An arginine on a loop of the hydrogenase maturation factor HypA from Paucidesulfovibrio lay toward one end of the site examined here, which also spanned an edge strand and an adjacent helix. The binder was an 84-residue minibinder. Every structure and binding effect reported here was predicted by computation, not measured.

Target sequence: MHEMSLIDSILNILADERSKQNLGKITKVTLQNGKLAGVVTEALLFAWEALTPGTQFEGCEIEVRETPLILRCFSCKKEFEAESAMLAECPECGQEIGHEVVSGREFLIENVEVEDSEGEAGGDTAPTS

Starting binder sequence: KKIINLPIFIALLEAGKGSPYLYLPVVVRPDGSYEVYEDSSFSGIDKNDPEFQKLVEDIANSKDPNKAFLKLLDYLEEKLKEQQ

Computed backbone of the complex, before any changes:
């Protein structure tokens, strides 16, 4: 299942980012999932719950924001929301082919929410001095 | 707690028409740094290709990184078609 593999890749990317930026524990991740990205949101959510236990992401919340498919008509240039890029009829002029995808193809990690300190988990690092 | 805005762009390509399998050939950060994933099923990325380099640089230099990223997706889709 490719959503399992995708979430696994996302967790590795986030772990690297946490290390590179020296971030506290990541407590929430927001993704954008475009209509044409080829990814099922519900499958992402299932994979997240399957892959996060036992990792630094245990208990980490996920939000997936679905972005609509917006096309610009080849003929009359009207922008309209569509369910697919294939044979999408322009509501103004009826043109069905050649439309430009303006948005809805992207897939990205939009942001993360982090705790203020990585050492917060009860580490006694206070200088005994 | 605080929110850290990224975004990290993840290039996803369909393996074929009607296939549920996806390729993840490249990930791009807003500063133009990137990671290429060379899967034996998709090997269409030449890091030294001037067009690829410009597409990645445009993401970092554009006022609209999402639009610049969509152009990178177009490039990658063409490379995938060349392998099929």
């Amino acid at each position: 299942m490719h959503e399992m593999s995708l979430i696994d890749s996302i967790l590795n990317i986030l772990a690297d980012e946490r290390s590179k930026q020296n971030l506290g524990k990541i407590t929430k991740v927001t993704l954008q999932n475009g209509k044409l990205a080829g990814v099922v949101t519900e499958a992402l959510l299932f994979a997240w719950e399957a892959l996060t236990p036992g990792t630094q992401f245990e208990g980490c919340e996920i939000e997936v924001r679905e972005t609509p498919l917006i096309l610009r008509c080849f003929s009359c240039k009207k922008e309209f929301e569509a369910e697919s890029a294939m044979l999408a009829e322009c509501p103004e002029c009826g043109q069905e082919i050649g439309h430009e995808v303006v948005s809805g193809r992207e897939f990205l990690i939009e942001n993360v929410e982090v705790e203020d300190s990585e050492g917060e988990a009860g580490g006694d690092t206070a200088p005994t001095s | 707690k605080k929110i850290i805005n990224l975004p990290i762009f993840i290039a996803l390509l369909e393996a074929g028409k009607g296939s549920p399998y996806l390729y993840l050939p490249v990930v791009v950060r807003p500063d133009g740094s990137y990671e290429v994933y060379e899967d034996s099923s998709f090997s269409g990325i030449d890091k030294n290709d001037p067009e690829f380099q410009k597409l990645v640089e445009d993401i970092a230099n554009s006022k609209d990184p999402n639009k610049a990223f969509l152009k990178l997706l177009d490039y990658l889709e063409e490379k995938l078609k060349e392998q099929q």

The binder's first two strands paired with the target backbone between Phe107 and Val114, while its second helix lay against target Arg105. Each variant was compared with the baseline, the best design up to that point. Residues belong to the binder unless assigned to the target.

The first variant combined Lys1 to Gly, Lys2 to Arg and Leu12 to Ile. Lys1 had formed a salt bridge with target Glu113, Lys2 had paired with the backbone of target Val114, and Leu12 had rested on target Leu6 and Phe107. The substitutions were predicted to be tolerated, without gain, and the baseline stayed. Gly1 hydrogen-bonded to target Glu113 through its backbone, and the two conservative replacements kept their contacts, suggesting that the terminal salt bridge was dispensable.

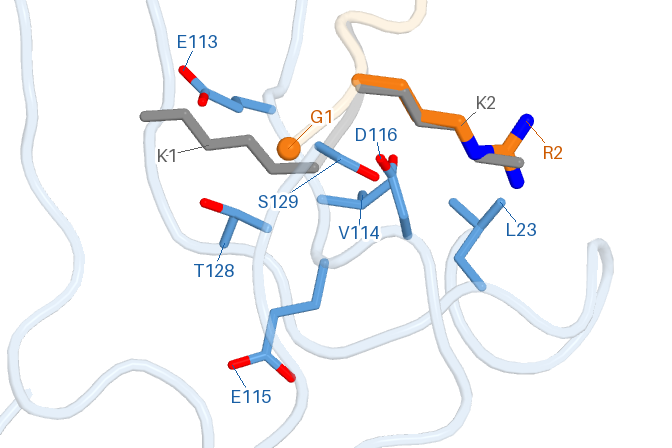
Lys2 to Arg and Lys1 to Gly near target Glu113, Val114 and Asp116, with old side chains in gray, new ones in orange and target residues in blue. The close-ups each come from a single predicted structure, whose polar contacts are dashed; the text follows the consensus of the predictions, so the two can differ.

Phe9 to Ala, Tyr21 to Phe and Phe69 to Gly came next. Phe9 had packed against target Leu108, Tyr21 had grazed target His2, and Phe69 had lacked a stable target contact. This variant ranked far worse, and no reliable binding arrangement emerged. Removing two aromatic rings, and putting flexible glycine in a helix, may have undermined both interface and fold.

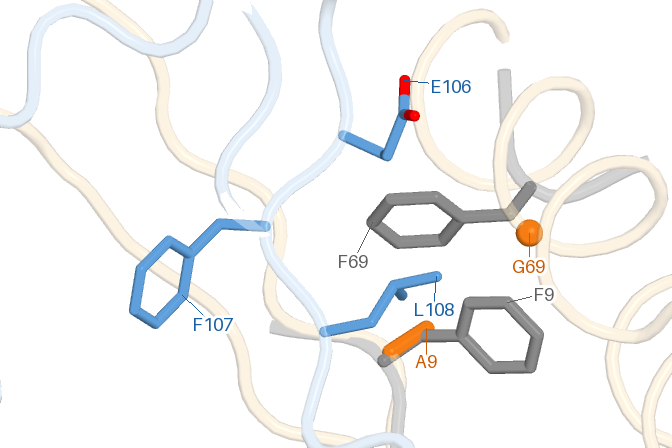
Phe9 to Ala and Phe69 to Gly, with target Glu106, Phe107 and Leu108.

Pro7 to Arg and Leu22 to Gly replaced loop residues touching target Leu108 and His2, respectively. Predicted binding was essentially unchanged, and the baseline stood. Arg7 lay against target Glu110, Gly22 made no lasting contact, and Leu6 lost its backbone bond to target Glu110. New packing of Tyr23 and Pro25 on the target helix may have compensated.

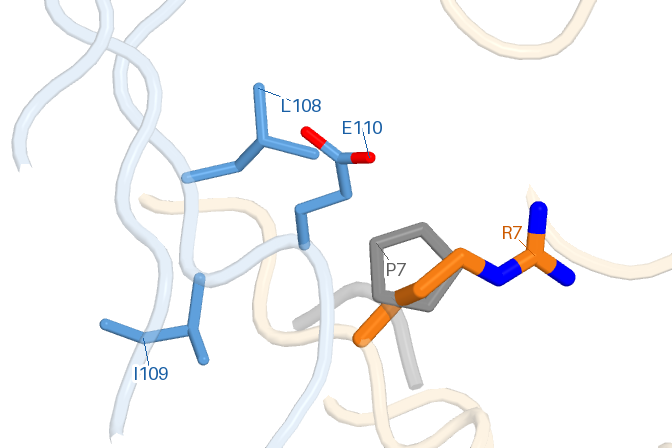
Pro7 to Arg beside target Leu108, Ile109 and Glu110.

Leu22 to Val was paired with Leu73 to Ile, at positions contacting target His2 and Arg105, respectively. The result was a poorer predicted binder. Val22 scarcely reached the histidine, while Ile73 still met the arginine. Since glycine had been tolerated at position 22, the cost may have come from β-branching, which suits helices poorly, at position 73.

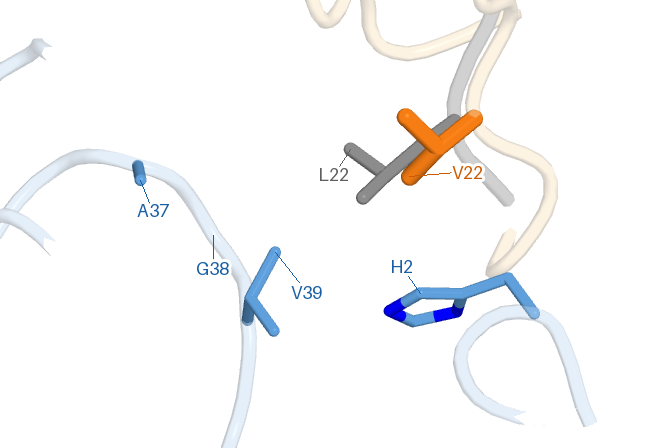
Leu22 to Val near target His2, Ala37, Gly38 and Val39.

Another variant carried Pro20 to Ala and Leu70 to Gln. The backbone of Pro20 had hydrogen-bonded to target His2, and Leu70 had leaned on target Arg105. The pair was predicted to weaken binding greatly. Gln70 hydrogen-bonded to the arginine, but Ala20 lost its contact and Leu6 its backbone bond to target Glu110. Both of those bonds had been lost before without penalty, so the contacts did not explain the drop.

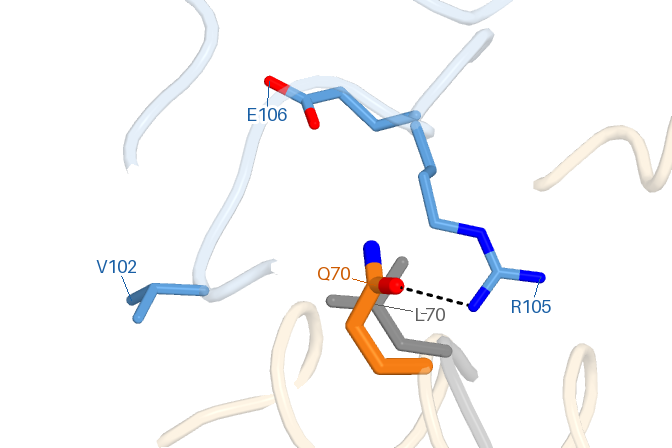
Leu70 to Gln with target Val102, Arg105 and Glu106.

Leu6 to Tyr, Leu24 to Ile and Tyr37 to Arg were introduced together. Leu6 had packed along target Ile109, Glu110 and Asn111; Leu24 and Tyr37 had only brushed the target helix. The variant was expected to be a much weaker binder. Tyr6 left the strand for target Leu23, perhaps because its ring was too bulky, and Ile24 lost contact. Arg37 formed a salt bridge with target Asp16 but approached the like charge of target Lys20.

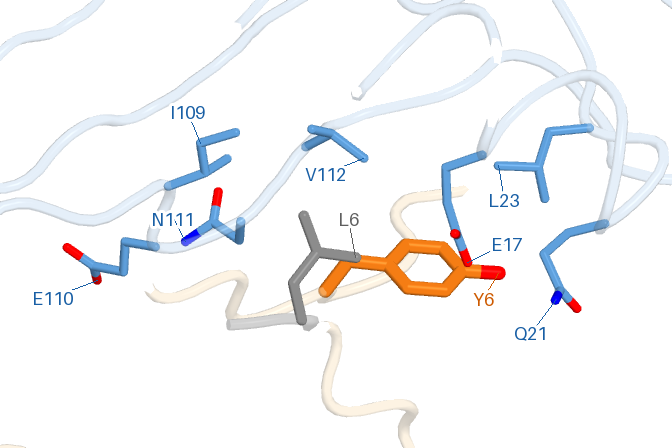
Leu6 to Tyr among target Leu23, Ile109, Glu110 and Asn111.

Pro20 to Ala, at the target His2 contact, was then combined with Glu77 to Trp, which replaced a salt-bridge partner of target Arg105. The combination ranked worse. Both new residues made only glancing contact. Tryptophan could not supply the complementary charge, and alanine may have loosened a loop that proline had stiffened.

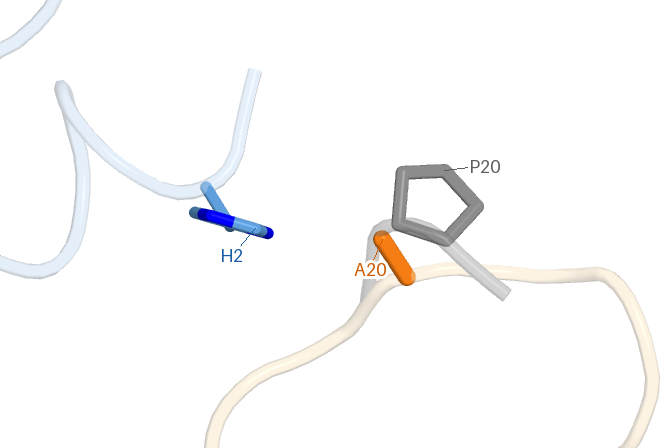
Pro20 to Ala beside target His2.

Leu12 to Tyr, Arg29 to Ile and Leu70 to Met altered, in turn, packing on target Leu6 and Phe107, a salt bridge with target Glu17, and contact with target Arg105. These substitutions were predicted to be damaging. Tyr12 traded target Phe107 for target His2 and Val39, Ile29 lost contact, and Met70 additionally reached target Val101 and Val102. The added packing apparently did not offset the lost aromatic contact and charge pair.

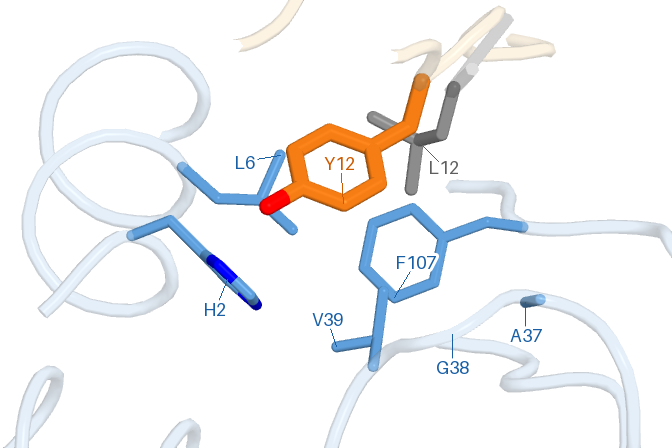
Leu12 to Tyr with target His2, Leu6, Val39 and Phe107.

Tyr37 to Met accompanied Leu73 to Glu and Asp74 to Phe. Tyr37 had skimmed target Ile13, while Leu73 had packed on target Arg105 and Asp74 had formed a salt bridge with it. A far poorer predicted binder resulted. Met37 settled on target Ile13 and Glu73 took up a salt bridge with the arginine, but Phe74 found no steady partner. Shifting the acid along the helix seemingly failed to reproduce the original mix of nonpolar and charged contact.

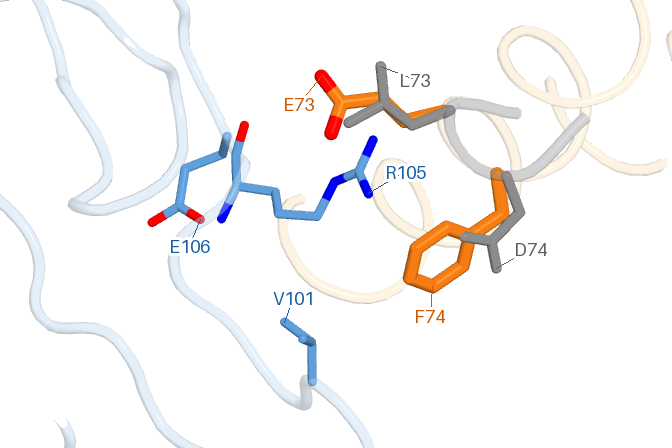
Leu73 to Glu and Asp74 to Phe near target Val101, Arg105 and Glu106.

Tyr21 to Glu, Asn66 to Ile and Leu70 to Asn followed. Tyr21 and Asn66 had lightly touched target His2 and Leu108, respectively, and Leu70 had rested on target Arg105. The set was predicted to strengthen binding and became the baseline. Glu21 packed against target His2, Ile66 against target Ser103 and Glu106, and Phe69 now met target Glu106 too. Asn70 hydrogen-bonded to the backbone of target Val101 and Val102. Its short amide may have suited this backbone better than glutamine or methionine had, although no substitution was tested alone.

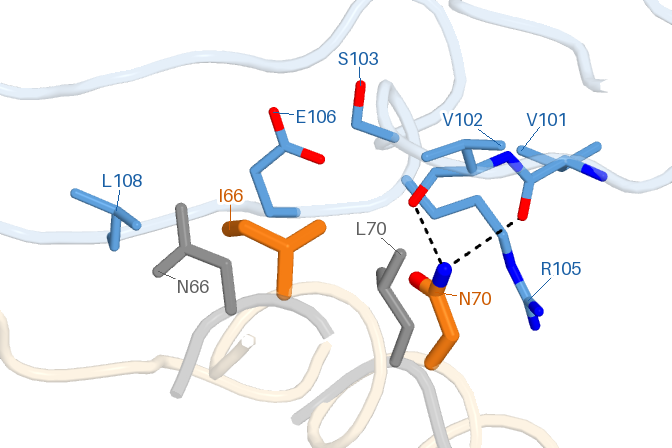
Leu70 to Asn and Asn66 to Ile with target Val101, Val102, Ser103 and Glu106.

Tyr23 to Ile and Ile59 to Val changed two residues with no persistent target contact. This variant ranked better and was carried forward as the baseline. Neither new residue engaged the target, though binder Ile10 gained contact with target Ile13. An indirect effect through the binder's own packing was plausible but unproven.

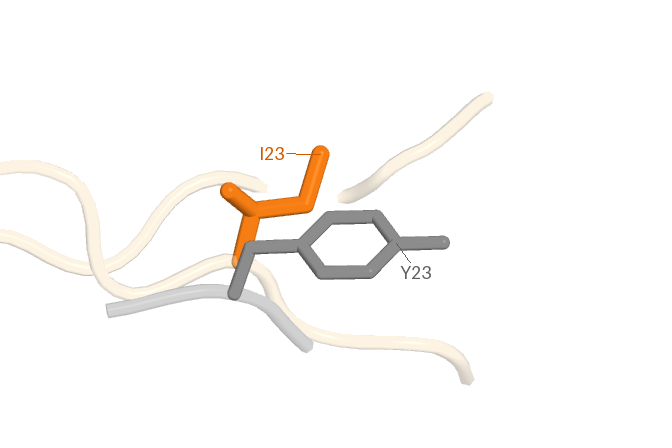
Tyr23 to Ile, with no target residue near enough to be drawn.

Phe9 to Val and Ile10 to Met fell in the second strand. Phe9 had covered target Leu108, and Ile10 had paired with the backbone of target Phe107 while packing on it and on target Ile10, Ile13 and Ile109. The changes were predicted to be severely damaging. Val9 made only marginal contact, Met10 lost target Ile109, and Leu6 no longer bonded to target Glu110. A smaller side chain beside a more flexible one probably fitted the nonpolar surface less closely.

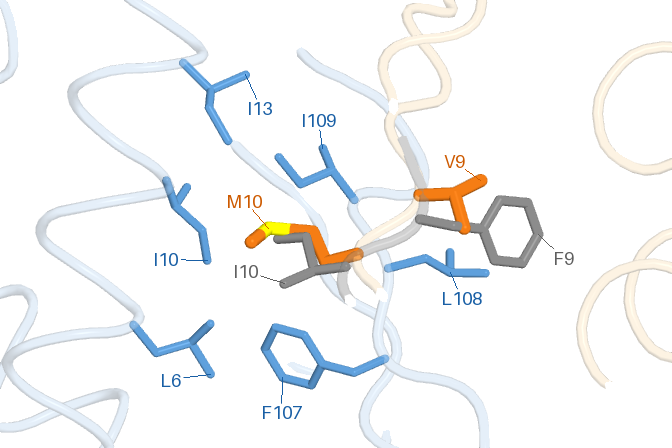
Ile10 to Met and Phe9 to Val against target Ile10, Ile13, Phe107, Leu108 and Ile109.

Asn5 to Leu, Ser33 to Ala and Phe69 to Ala were made together. Asn5 had brushed target Glu110 and Asn111, Ser33 had grazed target Lys20, and Phe69 had packed on target Glu106. The design ranked much worse. The binder shifted on the target, and none of the new residues made firm contact. As with glycine earlier, losing the ring at position 69 may have removed support for the interface.

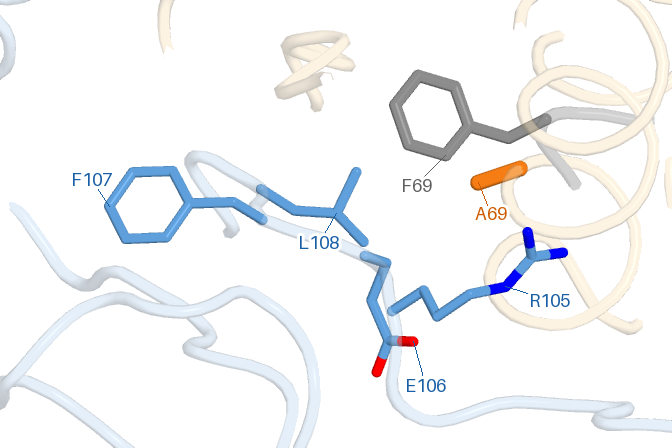
Phe69 to Ala near target Arg105, Glu106, Phe107 and Leu108.

Ile4 to Ser was coupled with Leu73 to Asp. Ile4 had packed among target Leu23, Val112 and Val114 and bonded to the backbone of target Val112; Leu73 had lain against target Arg105. The pair was predicted to weaken binding sharply. Asp73 gained a salt bridge with the arginine, but Ser4 lost both packing and backbone bond. A small polar residue was probably ill suited to this hydrophobic patch.

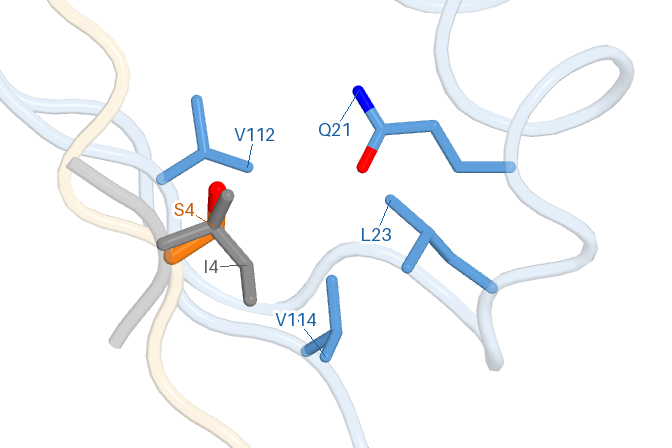
Ile4 to Ser with target Leu23, Val112 and Val114.

Leu6 to Met, Leu73 to Phe and Glu77 to Ala affected packing along target Ile109 to Asn111 and the nonpolar and ionic contacts with target Arg105. The variant was expected to be a weaker binder. Met6 kept the backbone bond to target Glu110 and Phe73 still touched the arginine, but Ala77 made no contact. The missing salt bridge was a likely contributor, as with tryptophan at that position.

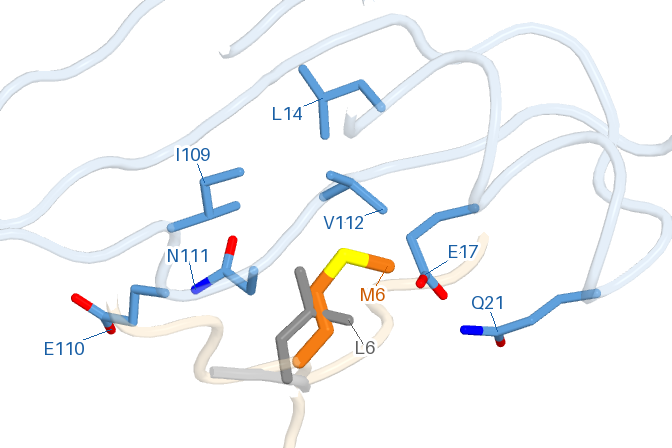
Leu6 to Met beside target Ile109, Glu110, Asn111 and Val112.

Lys1 to Gln and Leu22 to Ala were tested as a pair. In this baseline, Lys1 had touched target Glu113 and bonded through its backbone to target Asp116, while Leu22 had skirted target His2 and Ala37 to Val39. The pair ranked far worse. Gln1 hydrogen-bonded to target Thr27, Ala22 lost contact, and Leu6 came away from the target strand. Glycine had been tolerated at both positions in the starting design, so the size of the loss was unexplained.

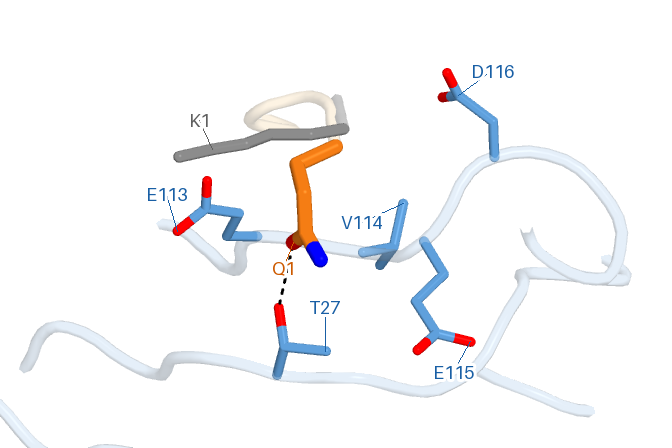
Lys1 to Gln with target Thr27, Glu113, Glu115 and Asp116.

Lys2 to Phe, Val27 to Met and Leu73 to Glu replaced residues contacting target Val114, Ile13 and Arg105, respectively. The outcome was a poorer predicted binder. Phe2 and Met27 preserved those contacts, but Glu73 hardly reached the arginine, and Ile8 and Ile10 lost some packing on the target helix. Every variant replacing Leu73 had ranked worse, suggesting that leucine fitted best, though it was never changed alone.

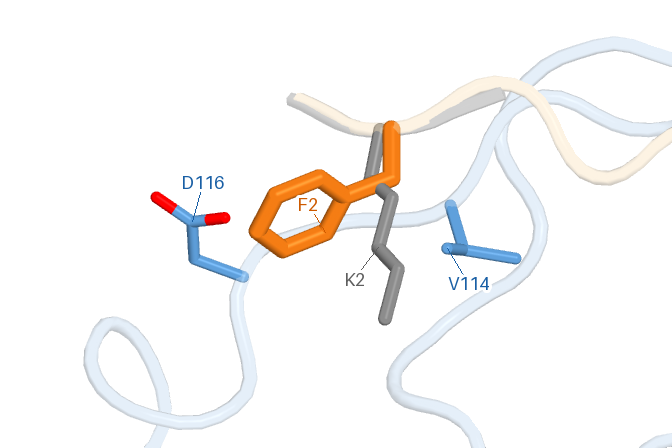
Lys2 to Phe beside target Val114 and Asp116.

Ile8 to Phe and Phe9 to Met altered neighboring strand residues. Ile8 had paired with the backbone of target Ile109 and packed on it and on target Ile13 and Glu17; Phe9 had covered target Leu108. The substitutions were predicted to weaken binding. Both new residues kept their partners, but Ile4, Pro7 and Ile10 each lost packing, hinting that the altered shapes disturbed the surrounding fit.

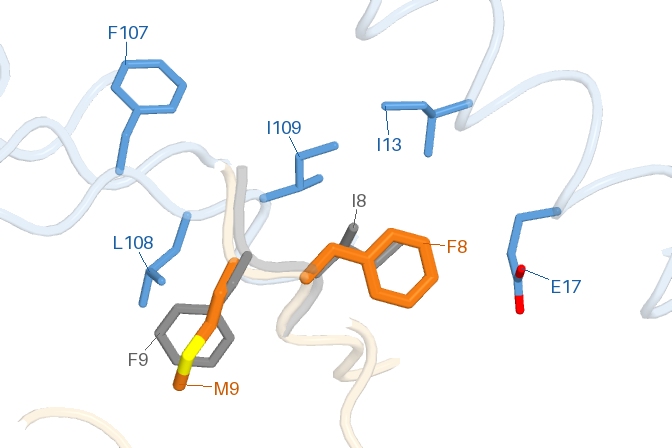
Ile8 to Phe and Phe9 to Met with target Ile13, Glu17, Leu108 and Ile109.

The best design carried Tyr21 to Glu, Tyr23 to Ile, Ile59 to Val, Asn66 to Ile and Leu70 to Asn. It ranked far better than the starting design, and its interface was predicted with confidence.

Final binder sequence: KKIINLPIFIALLEAGKGSPELILPVVVRPDGSYEVYEDSSFSGIDKNDPEFQKLVEDVANSKDPIKAFNKLLDYLEEKLKEQQ

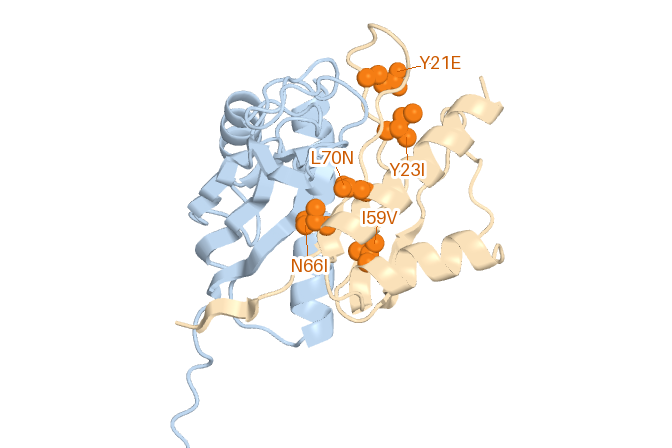
The final complex, with the target in pale blue, the binder in pale orange and side chains that differ from the start as orange spheres.

Overall, the predictions favored a binder that paired with the backbone of target Phe107, Ile109, Glu110, Val112 and Val114 and supported this pairing with well-fitted hydrophobic side chains. These were isoleucine at positions 4, 8 and 10, leucine at 6, phenylalanine at 9 over target Leu108, and leucine or isoleucine at 12. Around target Arg105, they favored Leu73 for packing and Asp74 and Glu77 for charge, with Ile66 and Phe69 against target Glu106 and Asn70 bonding to the backbone of target Val101 and Val102. Pro20 near target His2 and Arg29 opposite target Glu17 also appeared worth keeping.

The predictions disfavored variants that shrank Ile4, Phe9 or Phe69, put aromatic rings at positions 6, 8 or 12, exchanged Leu73 for an acid, or removed the existing acids facing target Arg105. Because substitutions were always combined, these preferences for individual positions remained inferences.